The target was Avd, a bacterial protein of diversity-generating retroelements, with the sequence MVELSRMEVRADDVIQYGYIAVKQFPKSEKFVLATRITDTMWELAALISSAIDAQYNSDKIKLMKEADRELRKLRIMVRNSMKLGFLPFKKYEHWSKLNDELGRMIGAWMRQISNRKG

The starting design was a 72-residue minibinder with the sequence MRERLLDLIYLLMDFFFEMGAPESFFAEARELIREVRSGDLSSSEYLRIFRKLAEVHRRARRSFEARRRAEA

The site was a largely helical face of Avd, on which the aromatic residues Tyr19, Phe31 and Trp42 lay among charged ones such as Asp12, Lys23 and Asp39. The binder met it with its first and third helices. All structures and binding outcomes described here were computed, not measured. Each step mutated the best design so far, the template, which was replaced only when a variant improved on it.

Compared with the starting template, the binder carrying Asp7 to Gln and Leu8 to Lys showed essentially no change in predicted affinity. Gln7 hydrogen-bonded to the target's Gln16, which the aspartate had only grazed. Lys8 kept the leucine's contact with Avd Trp42, reached Ile15 and formed a salt bridge with Asp12. The added contacts brought no evident benefit, and neither mutation was kept.

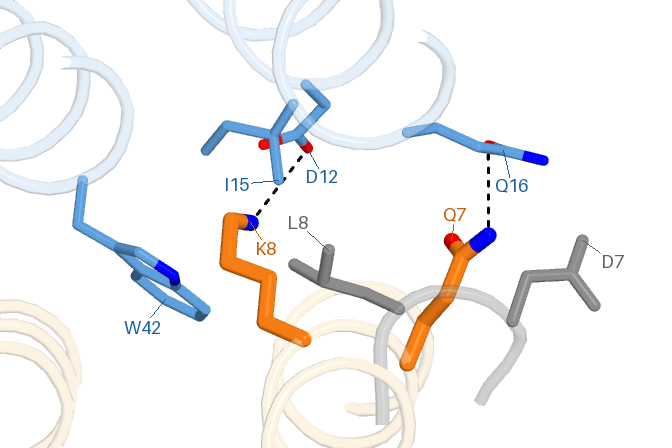
Leu8 to Lys and Asp7 to Gln near Avd Asp12, Ile15, Gln16 and Trp42, with old side chains gray, new ones orange and target residues blue. The close-ups each come from a single predicted structure, whose polar contacts are dashed; the discussion ignores those that don't recur across predictions.

In the next step, Phe50 to Tyr and Leu53 to Phe reduced predicted binding. Both original residues, on the third helix, had rested against the target's Trp42, with Phe50 also touching Ala45. The variant could not be placed reliably, so crowding by the larger side chains remained a conjecture.

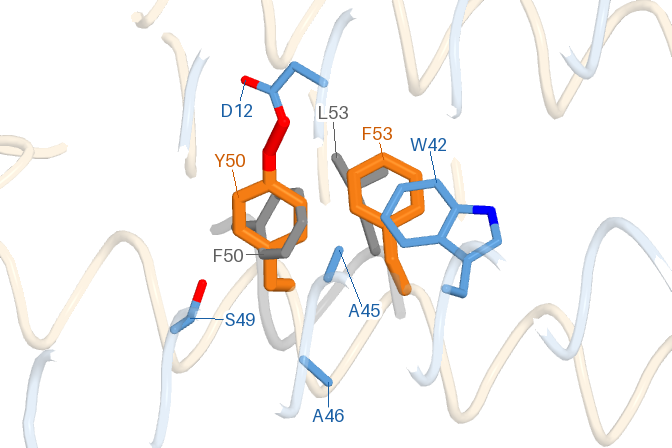
Phe50 to Tyr and Leu53 to Phe beside Avd Trp42 and Ala45.

Asp14 to Glu, Met19 to Val and His57 to Asn together appeared detrimental to modelled binding. In the template, Asp14 paired with the target's Lys23, Met19 lay against Phe31, and His57 hydrogen-bonded to Tyr19 and Thr38 while leaning on Trp42. The shorter valine and asparagine may have fallen short of their partners, but no dependable structure emerged.

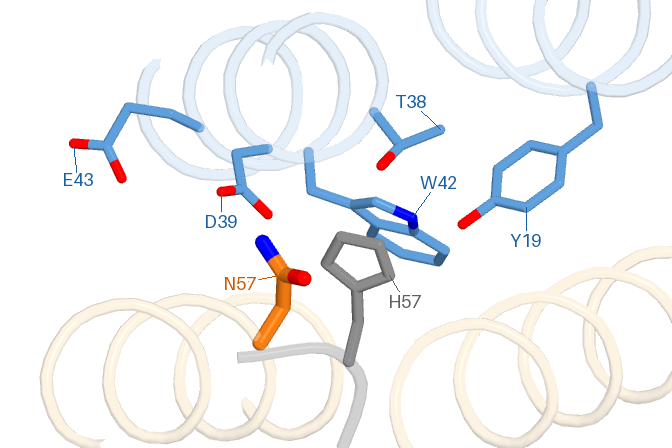
His57 to Asn among Avd Tyr19, Thr38 and Trp42.

The pairing of Asp14 to Leu with Phe15 to Glu, both on the first helix, was a predicted loss for binding. It removed the charge facing the target's Lys23 and put a carboxylate where a ring had covered Tyr19 and Thr38. Either could have been costly, and the variant's position on Avd was uncertain.

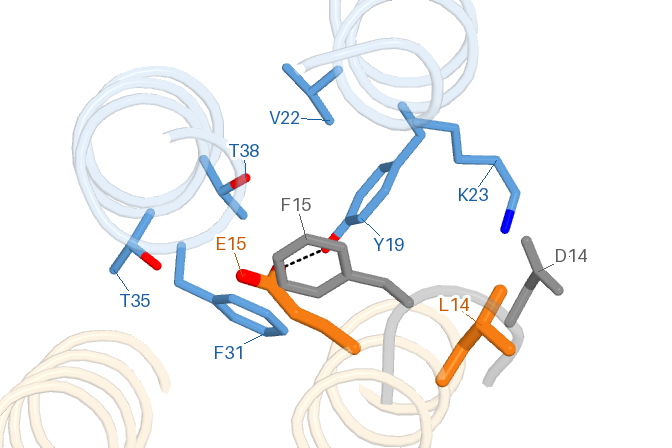
Phe15 to Glu and Asp14 to Leu near Avd Tyr19, Lys23 and Thr38.

The computed effect of Met19 to Phe and Arg68 to Trp was roughly neutral. Met19 had contacted the target's Phe31, whereas Arg68, late in the third helix, had only brushed Val32. Without a trustworthy model it was unclear whether either new ring found a partner, and the template stood.

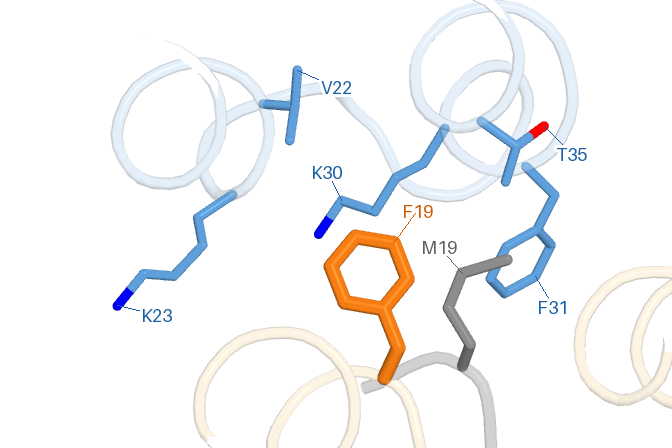
Met19 to Phe beside Avd Lys30 and Phe31.

Relative to the template, the binder with Met1 to Ala, Leu8 to Phe and His57 to Leu lost predicted affinity. Met1 had scarcely met the target's Ser5, and Leu8 had lain against Trp42. Leucine could not reproduce the hydrogen bonds from His57 to Avd Tyr19 and Thr38, a plausible cause, although the complex was poorly defined.

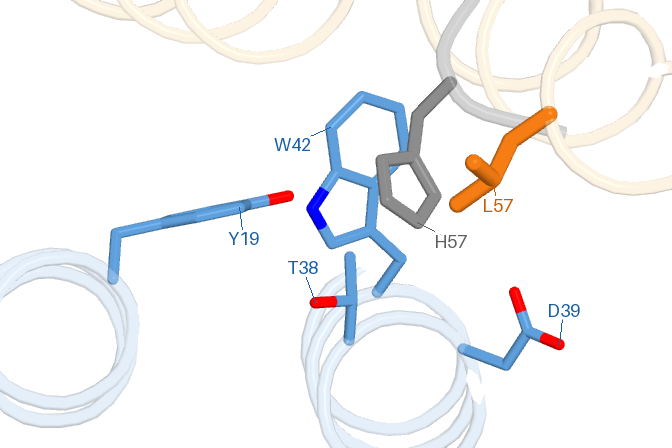
His57 to Leu near Avd Tyr19, Thr38 and Trp42.

Leu8 to Ile with Arg68 to Tyr did not appreciably alter predicted binding and was not retained. The first mutation preserved hydrophobic character beside the target's Trp42, and the second offered a ring near Val32. No reliable structure showed what either did.

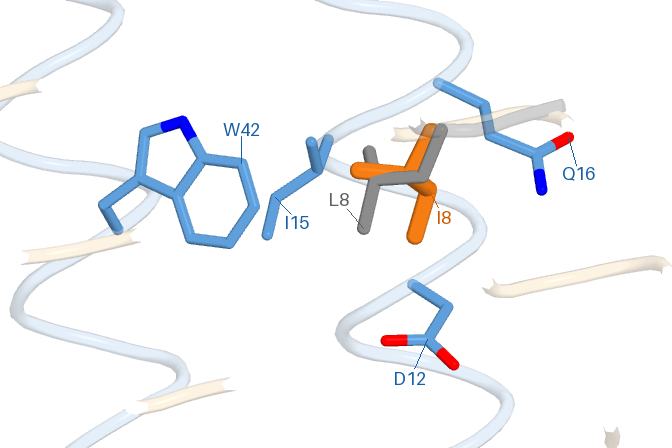
Leu8 to Ile among Avd Asp12, Ile15, Gln16 and Trp42.

Met1 to Leu and His57 to Leu appeared harmful to computed binding. The arrangement was again uncertain, but Met1 had been marginal, and every variant lacking His57 had fared worse. This suggested that a polar ring, able to hydrogen-bond while packing against the target's Trp42, suited the position.

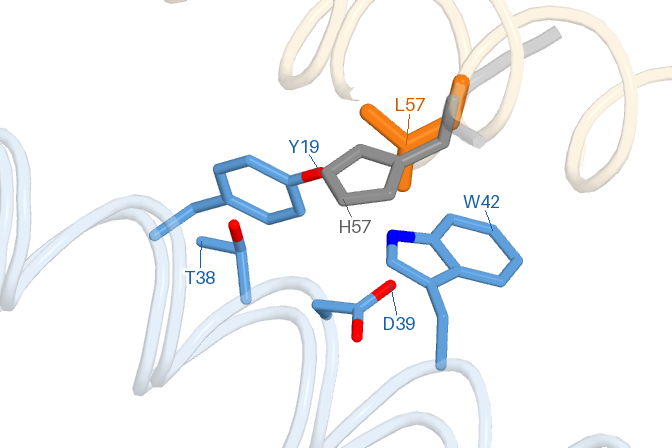
His57 to Leu, with the variant laid onto the earlier design's pose, near Avd Tyr19, Thr38 and Trp42.

The combination of Met19 to Leu, Ser44 to Arg and Phe50 to Leu was a large predicted gain for binding. Leu19 retained the target's Phe31 and added Lys30, while Arg44 came just within reach of Asp53, where serine had made no lasting contact. Leu50 occupied the same patch on Avd Trp42 and Ala45 as the phenylalanine, and the binder's Leu12 now also reached Trp42. The smaller residue at position 50 may have let the helices settle closer, though no mutation was tested alone. All three entered the template.

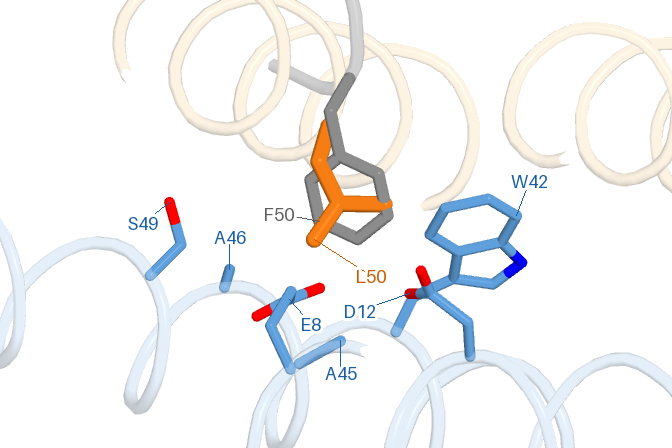
Phe50 to Leu beside Avd Trp42 and Ala45.

The effect of Leu8 to Gln and Leu53 to Asn on predicted binding was strongly negative. In the new template, Leu8 nestled against the target's Asp12, Ile15 and Gln16, and Leu53 against Trp42. Polar amides probably replaced this nonpolar packing poorly, although the variant yielded no credible complex.

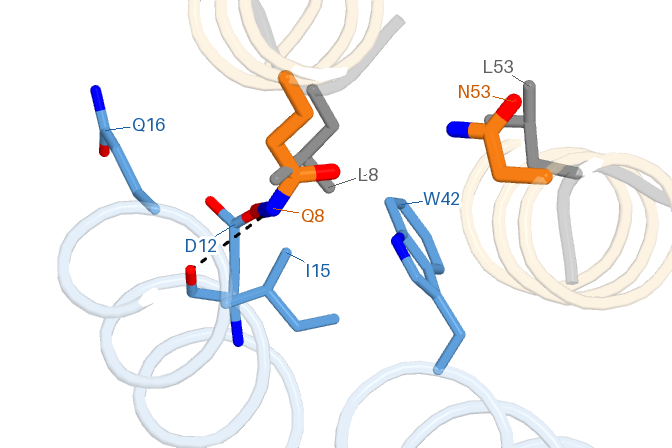
Leu8 to Gln and Leu53 to Asn near Avd Ile15, Gln16 and Trp42.

Against the template, the binder carrying Leu8 to Ala, Leu19 to Val and Leu50 to Arg showed a large drop in computed affinity. Ala8 gave up the leucine's packing and merely skimmed the target's Trp42, while Val19 held Phe31 but lost Lys30. Arg50 left Avd Trp42 and Ala45 for a salt bridge with Asp12, which apparently could not repay so much lost packing.

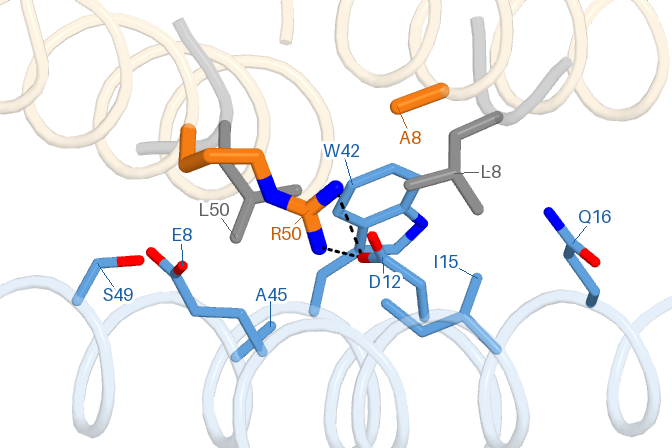
Leu50 to Arg and Leu8 to Ala near Avd Asp12, Ile15, Trp42 and Ala45.

Arg44 to Met together with Leu50 to Arg weakened predicted binding. Met44 lost a faint contact with the target's Asp53. Arg50 again abandoned Avd Trp42 and Ala45, bridging to Asp12 and hydrogen-bonding to Ser49, while the binder's Arg4 and Leu8 ceased to pack against Asp12. Since Arg44 had touched so little, position 50 was the likelier cause.

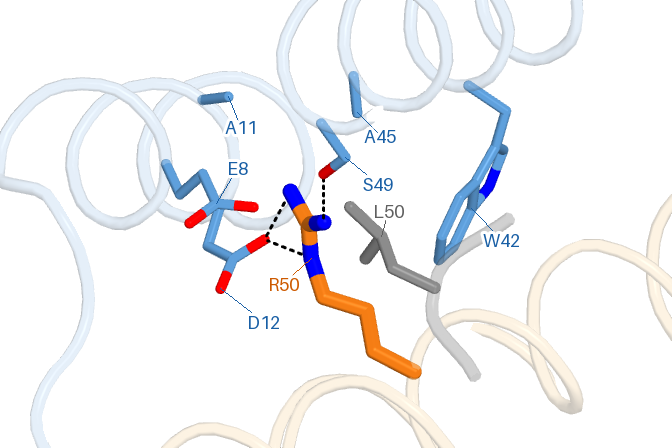
Leu50 to Arg among Avd Asp12, Trp42, Ala45 and Ser49.

Phe15 to Tyr, Leu50 to Asn and Arg58 to Leu appeared severely detrimental to modelled binding. Phe15 had been enclosed by the target's Tyr19, Val22, Ala34, Thr35 and Thr38, perhaps leaving no room for a hydroxyl. The other mutations made the contact with Avd Trp42 polar and removed a salt bridge to Glu43. No firm structure was obtained, and the causes could not be separated.

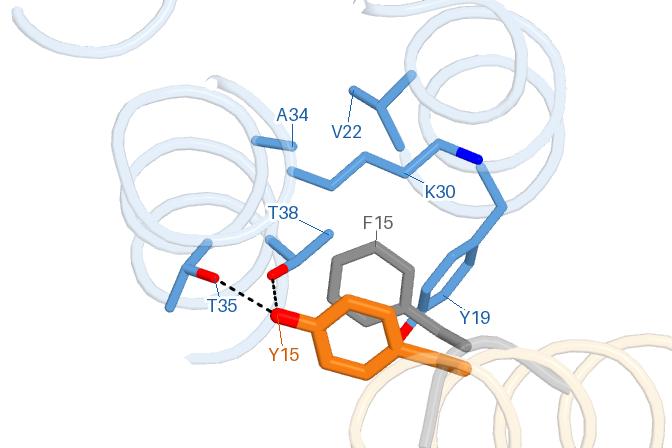
Phe15 to Tyr among Avd Tyr19, Val22, Ala34, Thr35 and Thr38.

Phe15 to Leu with Leu50 to Glu was a heavy predicted loss for binding. Leu15 reached only the target's Tyr19, leaving the rest of the pocket. Glu50 exchanged packing on Avd Trp42 and Ala45 for a place near the like charges of Glu8 and Asp12. An underfilled pocket and electrostatic repulsion may both have contributed.

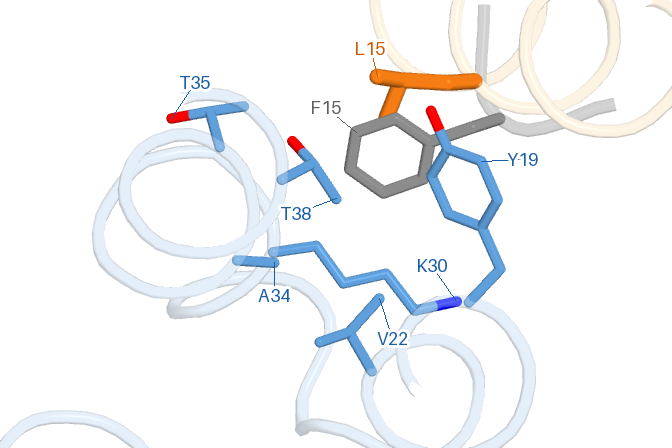
Phe15 to Leu among Avd Tyr19, Val22, Ala34, Thr35 and Thr38.

The computed effect of Arg61 to Asn and Glu65 to Arg was strongly positive. Arg61 had formed a salt bridge with the target's Asp39; the shorter Asn61 hydrogen-bonded to Asp39, Thr38 and the backbone of Thr35. One turn along the third helix, Arg65 took over the salt bridge and hydrogen-bonded to Avd Thr35, where glutamate had made no steady contact. The pair seemed to enrich the polar network enough to outweigh the nearby positive charge of Avd Arg36 and the loss of the bond from binder His57 to Thr38. Both were carried forward.

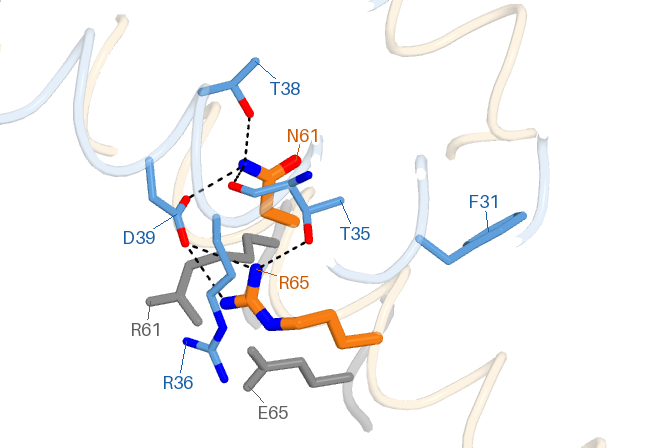
Arg61 to Asn and Glu65 to Arg near Avd Thr35, Arg36, Thr38 and Asp39.

In comparison with this template, the binder with Phe15 to Ile and Arg65 to Ser had much lower predicted affinity. Isoleucine probably filled the pocket beside the target's Tyr19 less well than the ring, and serine could not form the salt bridge to Asp39. The model was too uncertain to confirm either reading.

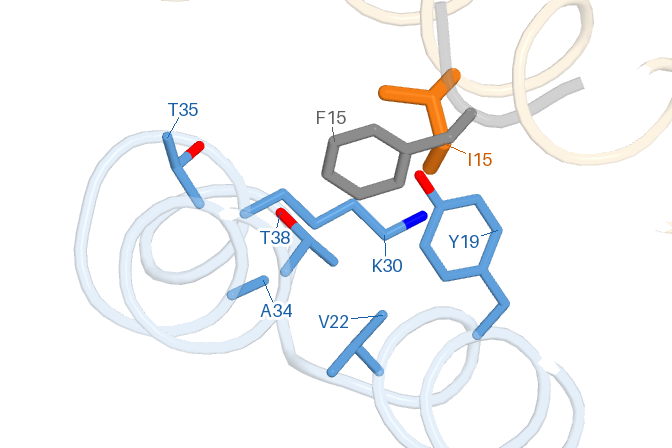
Phe15 to Ile among Avd Tyr19, Val22, Ala34, Thr35 and Thr38.

Leu53 to Phe and Phe64 to Met sharply reduced predicted binding. Phe53 still lay against the target's Trp42, and Met64 kept Phe31 but lost Thr35. The binder's Leu47 and Arg51 also slipped from Avd Glu8 and Ser49, respectively. These modest changes did not fully explain the decline, though Phe53 had featured in an earlier loss.

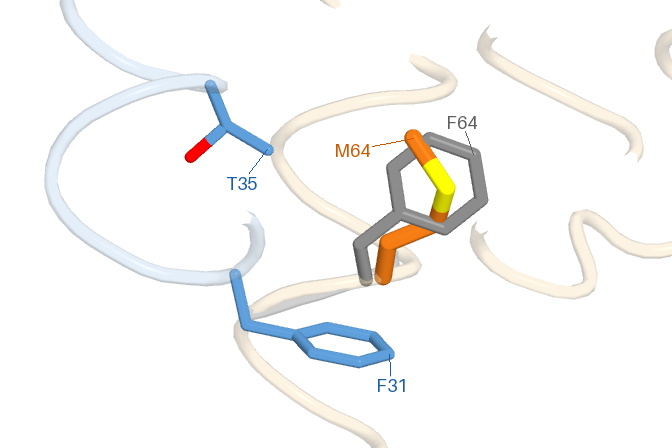
Phe64 to Met beside Avd Phe31 and Thr35.

Leu47 to Arg and Arg68 to Tyr appeared beneficial to modelled binding. Arg47 kept the leucine's packing on the target's Ser49 and Ile52 and added salt bridges to Glu8 and Asp53, although hydrogen bonds to Ser49 were lost. Tyr68 spread over Avd Ser28, Phe31 and Val32, where this template's arginine had met only Phe31. Tyr68 had earlier belonged to a neutral pair on another template, so its share was uncertain. Both were adopted.

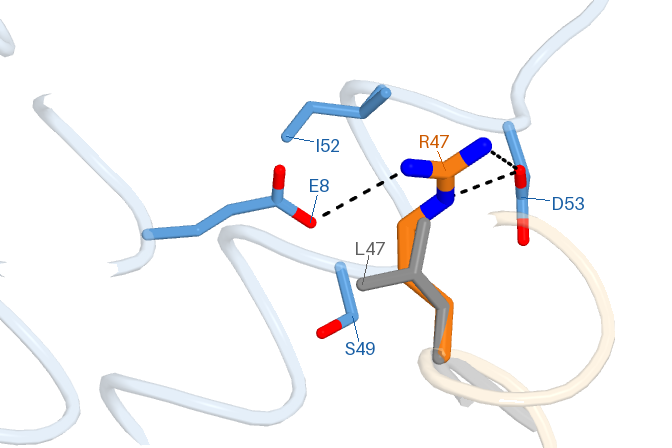
Leu47 to Arg near Avd Glu8, Ser49, Ile52 and Asp53.

This variant was the best overall, with a confidently modelled interface and far stronger predicted binding than the starting design. Its sequence was MRERLLDLIYLLMDFFFELGAPESFFAEARELIREVRSGDLSSREYRRILRKLAEVHRRANRSFRARYRAEA

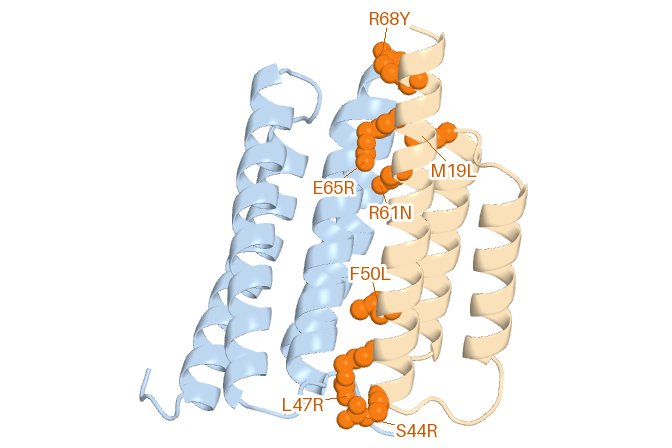
The final complex, with Avd pale blue, the binder pale orange and side chains that differ from the start as orange spheres.

The predictions favored a nonpolar core, with binder Phe15 filling the pocket beside the target's Tyr19, leucines at 8, 50 and 53 around Trp42, and His57 linking those two target rings. The target's Phe31 was best served by Leu19, Phe64 and Tyr68. Around this core, the favored binder residues complemented the target's polar groups: Asn61 and Arg65 at Thr35 and Asp39, Arg4, Arg44, Arg47 and Arg51 along the acidic surface of Glu8, Asp12, Asp13 and Asp53, and Asp14 and Glu18 at Lys23.

Because mutations were always tested in groups, these preferences remained inferences. The predictions argued against replacing binder Phe15 or His57, putting polar or charged residues at 50, shortening 19 to valine, and making 53 aromatic or polar. New salt bridges were favored where they added to existing packing, and disfavored where they displaced it.